The target was a cysteine-rich CPCC domain-containing protein from Spirosomataceae.

Target sequence: MTKYTCPCCGYRTMDLGPGHYEICPVCFWEDDPIQKQNPNYDGGANKVSLRAGQQNFINFGACEEDMRVYTRPPNNEELRDVDWRQLN

Starting nanobody, numbered sequentially rather than by an antibody scheme: QVQLQESGGGLVQAGGSLRLSCKASGITSSFYRSTWYRQAPGKERELVALIRRNGSTITVDSVKGRFTISRDNVQNTVYLEMNNLKPEDTAVYYCNAVLGPGATNYWGQGTQVTVSS

Predicted structure:
Amino acid sequence: MTKYTCPCCGYRTMDLGPGHYEICPVCFWEDDPIQKQNPNYDGGANKVSLRAGQQNFINFGACEEDMRVYTRPPNNEELRDVDWRQLN
Amino acid sequence: QVQLQESGGGLVQAGGSLRLSCKASGITSSFYRSTWYRQAPGKERELVALIRRNGSTITVDSVKGRFTISRDNVQNTVYLEMNNLKPEDTAVYYCNAVLGPGATNYWGQGTQVTVSS
Repeated sequence: MTKYTCPCCGYRTMDLGPGHYEICPVCFWEDDPIQKQNPNYDGGANKVSLRAGQQNFINFGACEEDMRVYTRPPNNEELRDVDWRQLN
Repeated sequence: QVQLQESGGGLVQAGGSLRLSCKASGITSSFYRSTWYRQAPGKERELVALIRRNGSTITVDSVKGRFTISRDNVQNTVYLEMNNLKPEDTAVYYCNAVLGPGATNYWGQGTQVTVSS
């Protein structure tokens, strides 16, 4: 079954469709539908906005600094989505 | 080896109550987060409720005030108390847990809840 793309890190890590609060094993982003629809909103399931989480992943490999202890690198089956782009 | 086992499902009349349990075995620490999802026939799996390590919870609006998630860290068990059940609550209920480093997801096999009118 094809995995869904994590909106924060761009790897195909998600088992559920969008908006089910699934936690990405690579960057530890919780897939909050409100924060996906409002990428600057930092009042949802994650302490940072989606836009900030994307930049954090680039900078230190996790959506939030406190979550670095929970993350891991993507495995061989968790491919980077070629259509995924960091938000402007 | 971590395993999750749901129990407590069954057939119940509308207005009734059930308590689902999700017992974890093969671990020595509590989960970062535990979640109940459900899937009705022909529909996608959807969130019902979750509880985080720090005790904070999310419960979806359709069951808010009727369902309560809780946990017993000594028994490594997560509960879903379901009150005032309605036919639309009929589904297979799945337990999900995220263990610490590596963010590994574990899933139970599911337990059927059927609410008759």

All structures and binding changes described here were computed predictions, not laboratory measurements.

## Variant 1: L99F

L99F, in the binder's CDR3, was predicted to bind worse than the starting design, which served as the first reference. Neither leucine nor phenylalanine made steady contact with the target, so the contacts did not explain the loss.

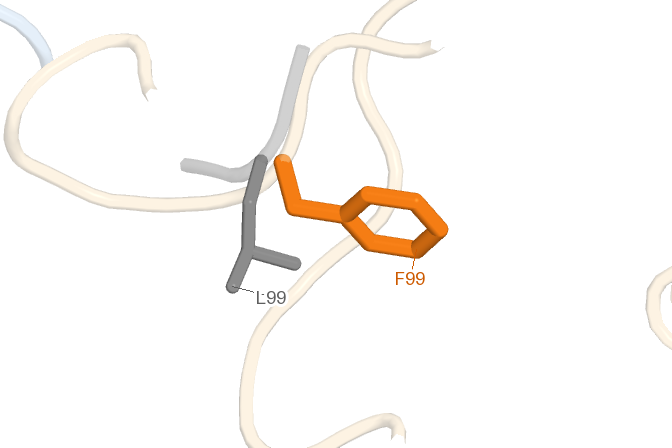
L99F, with no target residue close enough to draw; close-ups show old side chains in gray, new ones in orange and target residues in blue. Here and below, any dashes link polar atoms that lie close in one sampled model; the text counts only contacts that most of the models share.

## Variant 2: R33T + N105F

Predicted binding was far worse with R33T + N105F, and the nanobody could not be placed reliably. In CDR1, R33 had formed a salt bridge with target E30, hydrogen-bonded to the Y21 backbone and rested against I23. Short, neutral threonine could not supply that bridge, a plausible cause, although CDR3 residue N105, which had grazed target I23, changed too.

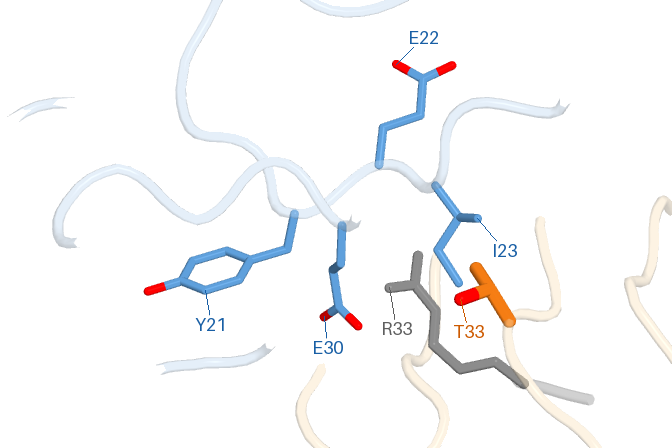
R33T beside target Y21, E22, I23 and E30.

## Variant 3: Y32R + G102R

Y32R + G102R was also predicted to bind far worse, with no dependable pose. CDR1 residue Y32 had covered a largely hydrophobic target patch of I23, F28, M67 and Y70, while G102 in CDR3 had shared a backbone hydrogen bond with target Y70. Either charged side chain may have been hard to accommodate there.

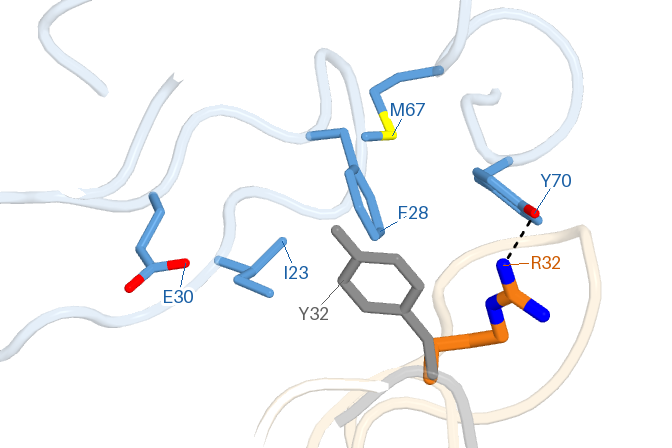
Y32R beside target I23, F28, E30, M67 and Y70.

## Variant 4: Y32V + P101F

Combining Y32V + P101F gave worse predicted binding. Valine retained only target F28 from the tyrosine's patch, suggesting that it was too short. In CDR3, F101 merely brushed target V69 and Y70, as proline had.

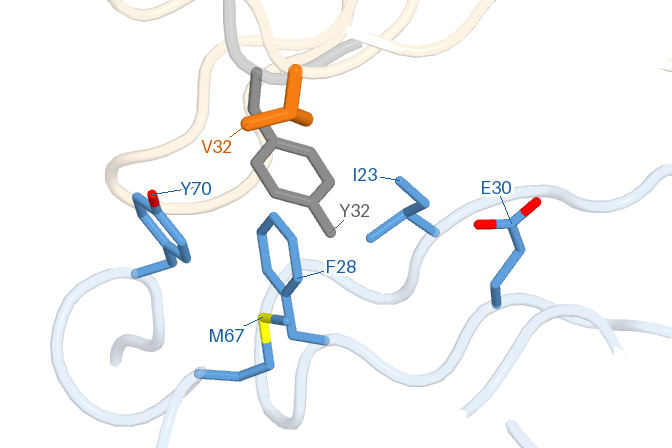
Y32V beside target I23, F28, E30, M67 and Y70.

## Variant 5: Y32V + N105S

Y32V + N105S was predicted to bind far worse and yielded no reliable pose. Both side chains shrank, probably thinning the cover around target I23, but their effects could not be separated.

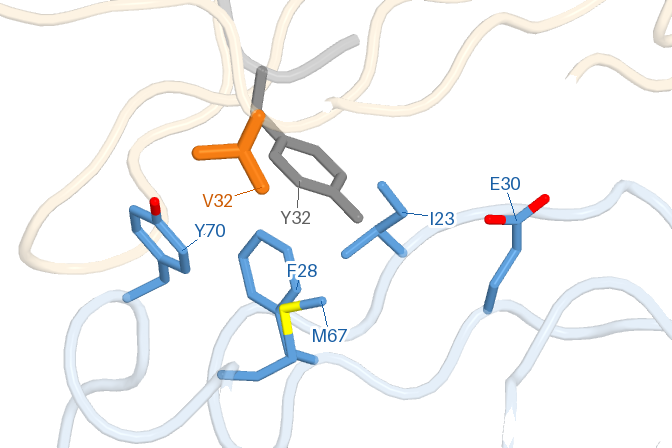
Y32V with target I23, F28, E30, M67 and Y70.

## Variant 6: R33D + A103L

With R33D + A103L, the prediction was again far worse, and placement was uncertain. Aspartate put a negative charge where arginine had paired with acidic target E30. Leucine may also have been too bulky for the spot where CDR3 residue A103 lay against target P25 and F28.

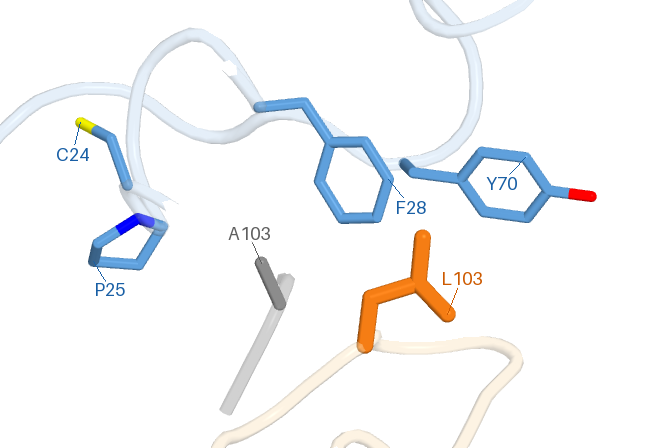
A103L beside target C24, P25, F28 and Y70.

## Variant 7: I58K + N105Q

I58K + N105Q was predicted to bind better and became the reference. In CDR2, lysine preserved isoleucine's packing against target Y21 and added a hydrogen bond to it, as its long carbon chain and polar tip allowed. That bond may have helped, though it was not isolated from Q105, which lightly touched target D15 and E22 instead of I23.

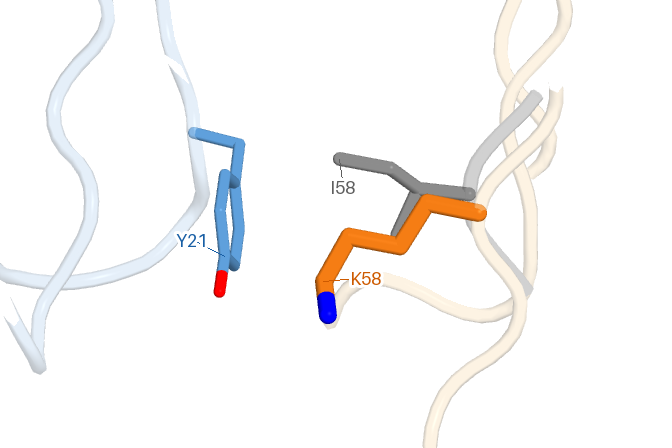
I58K beside target Y21.

## Variant 8: R33K + G100M

The pair R33K + G100M was predicted to bind worse than the new reference. Lysine reproduced arginine's contacts, and M100 in CDR3 settled against target F28 and Y70, which glycine had only skimmed. Despite gains elsewhere, binder Y32 and R53 lost their interactions with target Y70, so methionine may have crowded its neighbours.

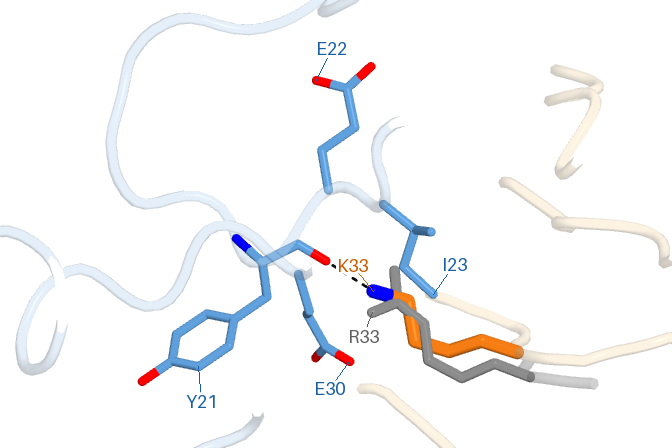
R33K beside target Y21, E22, I23 and E30.

## Variant 9: R33K + A103G

Worse binding was likewise predicted for R33K + A103G. Lysine again preserved the contacts, whereas G103 traded alanine's packing on target P25 and F28 for a backbone hydrogen bond with Y70. Losing the methyl group and loosening the loop may have outweighed that bond and new packing elsewhere.

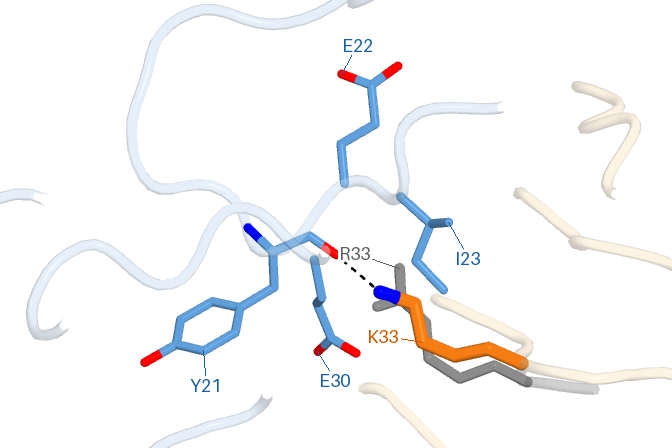
R33K with target Y21, E22, I23 and E30.

## Variant 10: Y32L + L50N

Y32L + L50N was predicted to bind better and was carried forward. Leucine held target F28 and Y70 but released I23. In CDR2, N50 hydrogen-bonded to the target A45 backbone, which the nonpolar L50 side chain could not do.

The pose also shifted. Binder R33 left target Y21 and I23, framework Y37 moved from target L16 to pack on Y21 and hydrogen-bond to E30, and framework L47 gained a backbone hydrogen bond to target Y21. The improvement may have reflected this whole rearrangement.

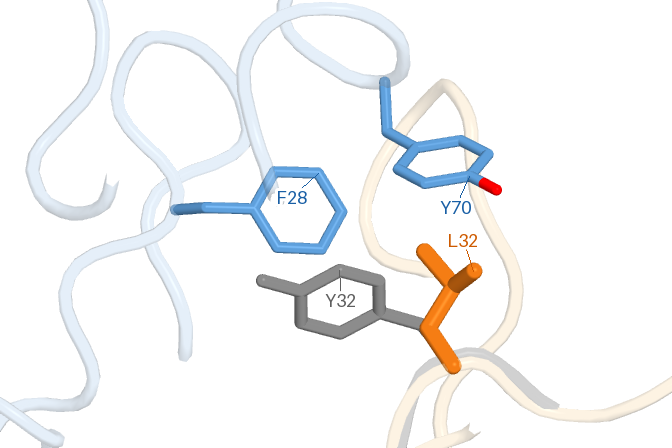
Y32L beside target F28 and Y70, with the old binder laid onto the new pose.

## Variant 11: P101E

P101E alone gave better predicted binding and joined the reference. Proline had grazed target Y70, and glutamate made no steady contact. However, binder L32 now reached target M67, and binder V98 packed on target F28. The benefit was probably indirect, perhaps from freeing the CDR3 backbone of proline's constraint.

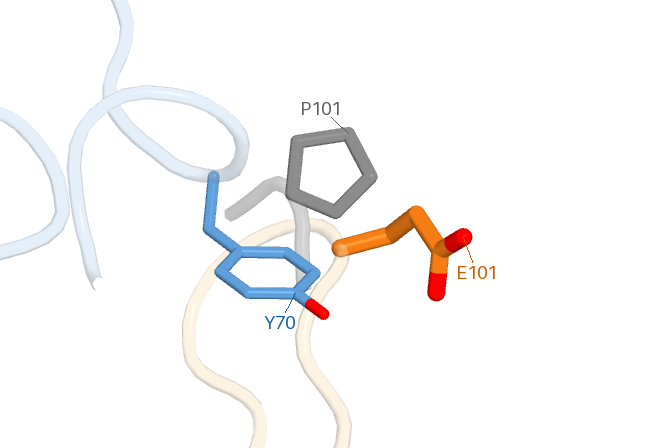
P101E beside target Y70.

## Variant 12: N54K + Q105Y

N54K + Q105Y was predicted to bind far worse. Binder Q105 had by now come to hydrogen-bond with the backbone of target Y21 and I23; tyrosine lost those bonds and only brushed E22 and I23. In CDR2, K54 gave up asparagine's faint contact with target D66 despite their opposite charges. The lost backbone bonds seemed the likelier cause.

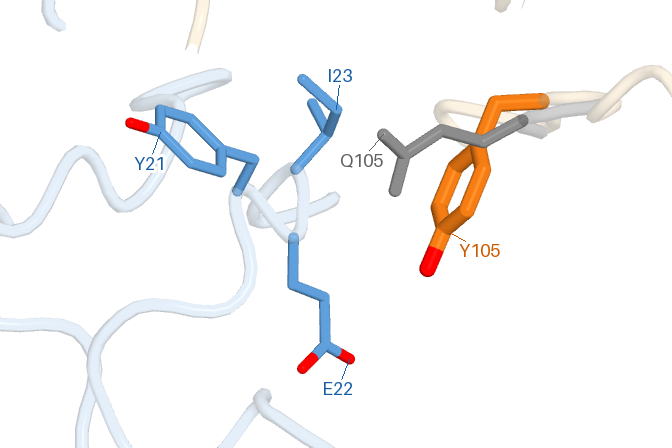
Q105Y beside target Y21, E22 and I23.

## Variant 13: L32I + R33K

Better binding was predicted for L32I + R33K, which became the reference. Isoleucine kept target F28, M67 and Y70, while lysine retained the E30 salt bridge and added a hydrogen bond to the target A45 backbone. Binder R52, R53 and N54 also gained contacts with target M67, Y70 and D66, respectively. R33K had appeared in two poorer variants, so its value may have depended on the shifted pose or its partner substitution.

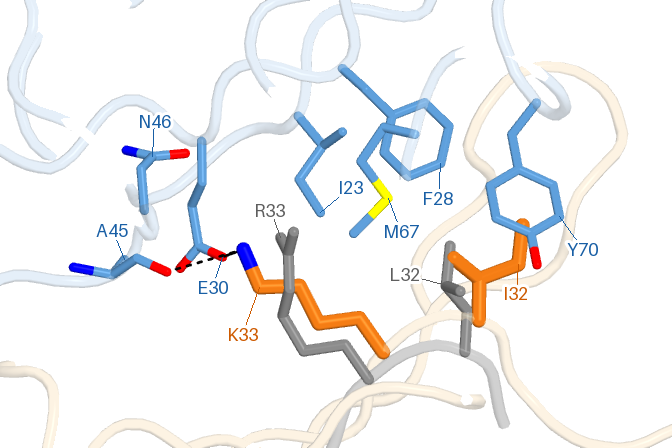
L32I and R33K beside target I23, F28, E30, A45, N46, M67 and Y70.

## Variant 14: V98L + Q105Y

V98L + Q105Y was predicted to bind worse. In CDR3, leucine covered target I23 and F28 just as valine had. Tyrosine packed on target E22 and I23 but again lacked glutamine's backbone bonds, suggesting that packing could not replace them. CDR2 also lost contacts with target A45, D66 and Y70.

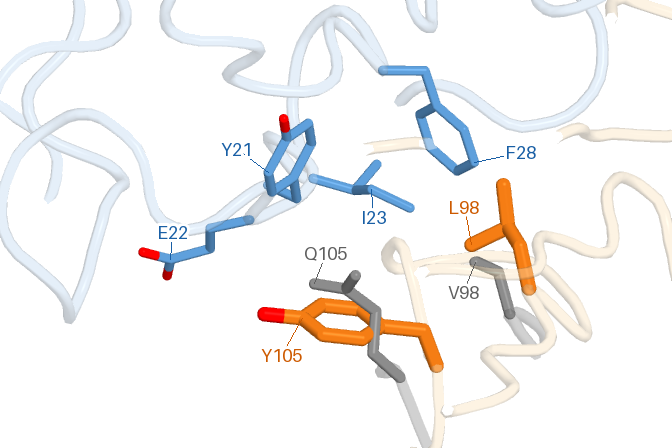
Q105Y and V98L beside target Y21, E22, I23 and F28.

## Variant 15: I32E + Q105W

Predicted binding became far worse with I32E + Q105W. Glutamate maintained isoleucine's contacts and even hydrogen-bonded to target Y70, but burying a charge in that hydrophobic patch was probably costly. Tryptophan kept only target E22, forfeiting glutamine's backbone bonds, so either substitution could have been responsible.

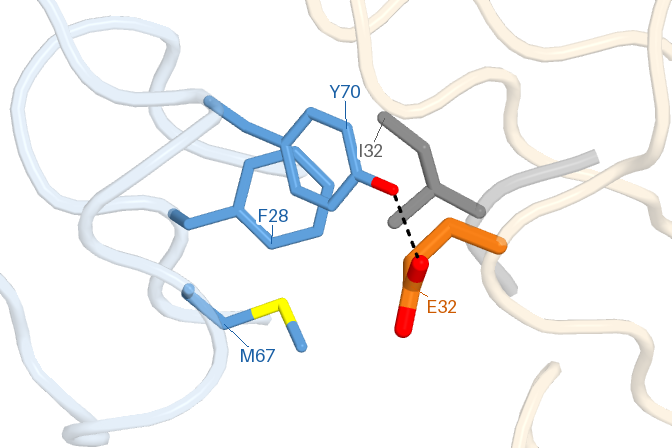
I32E beside target F28, M67 and Y70.

## Variant 16: K33V

K33V by itself was predicted to bind far worse, leaving no trustworthy pose. Valine could neither pair with target E30 nor donate a side-chain hydrogen bond to the A45 backbone. Together with the threonine and aspartate variants, this pointed to a need for a long, positive side chain.

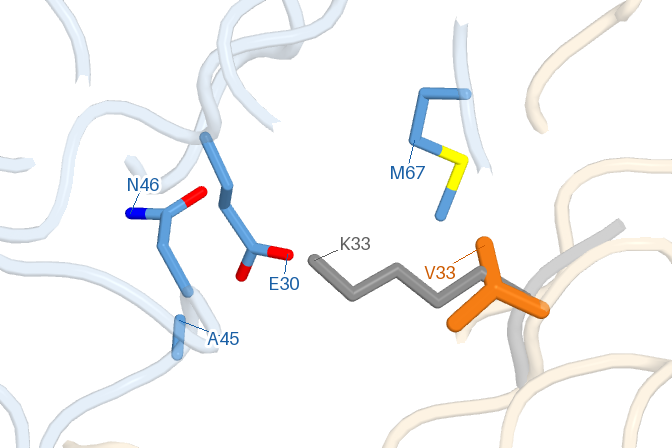
K33V beside target E30, A45, N46 and M67, with the variant laid onto the earlier design's pose.

## Variant 17: N50I + G100W

For N50I + G100W, far worse binding was predicted. Isoleucine exchanged the hydrogen bond to target A45 for packing on Y21, and binder K33 and L47 lost hydrogen bonds too. Tryptophan lay against target F28, M67 and Y70 while binder I32 lost M67, suggesting competition for the same patch.

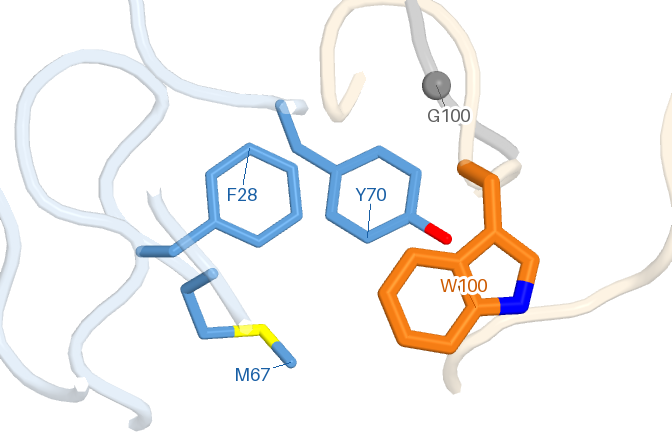
G100W beside target F28, M67 and Y70.

## Variant 18: N50G + A103Q

N50G + A103Q was predicted to bind far worse and could not be positioned with confidence. Glycine removed the side chain that bonded to target A45. Glutamine brought polar bulk where alanine had fitted against target I23, P25 and F28. Both changes plausibly hurt.

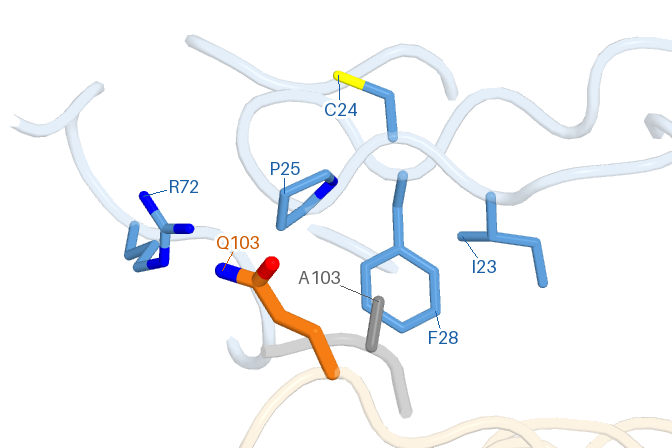
A103Q beside target I23, C24, P25, F28 and R72, with the variant laid onto the earlier design's pose.

## Variant 19: G102N

G102N was predicted to bind about as well as the reference and was not kept. Glycine had skimmed target P25 and R72, and asparagine hydrogen-bonded to R72. That bond may only have repaid the cost of displacing water.

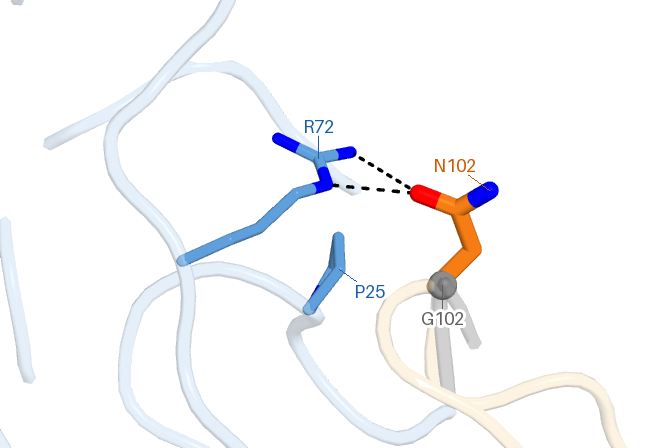
G102N beside target P25 and R72.

## What the predictions favored

Variant 13 was the best overall, with a confidently modelled interface and far better predicted binding than the start. It carried Y32I + R33K + L50N + I58K + P101E + N105Q.

Final sequence: QVQLQESGGGLVQAGGSLRLSCKASGITSSFIKSTWYRQAPGKERELVANIRRNGSTKTVDSVKGRFTISRDNVQNTVYLEMNNLKPEDTAVYYCNAVLGEGATQYWGQGTQVTVSS

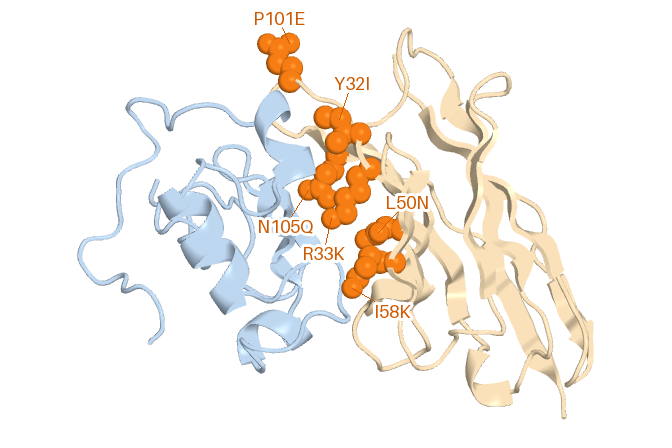
The final complex, with the target pale blue, the binder pale orange and side chains differing from the start as orange spheres.

The predictions favored a long, positive residue at binder position 33, paired with target E30, and a medium-sized hydrophobic residue at 32, against target F28, M67 and Y70. Compact V98 and A103 in the binder completed the cover of target I23, P25 and F28.

Around this core, the favored design used polar side chains to bond with the target backbone: binder Q105 with Y21 and I23, binder N50 and R52 with A45, and binder K58 with D42. Binder R52 also formed a salt bridge with target E64, while framework Y37 and L47 held target Y21. Glutamate outperformed proline at binder position 101 without a steady contact of its own.

On the binder, the predictions argued against short or acidic residues at 33, valine or charge at 32, bulk at 100, departures from alanine at 103, loss of asparagine at 50 and aromatic rings at 105. Apart from position 33, these cautions rested entirely on paired substitutions and were therefore less certain.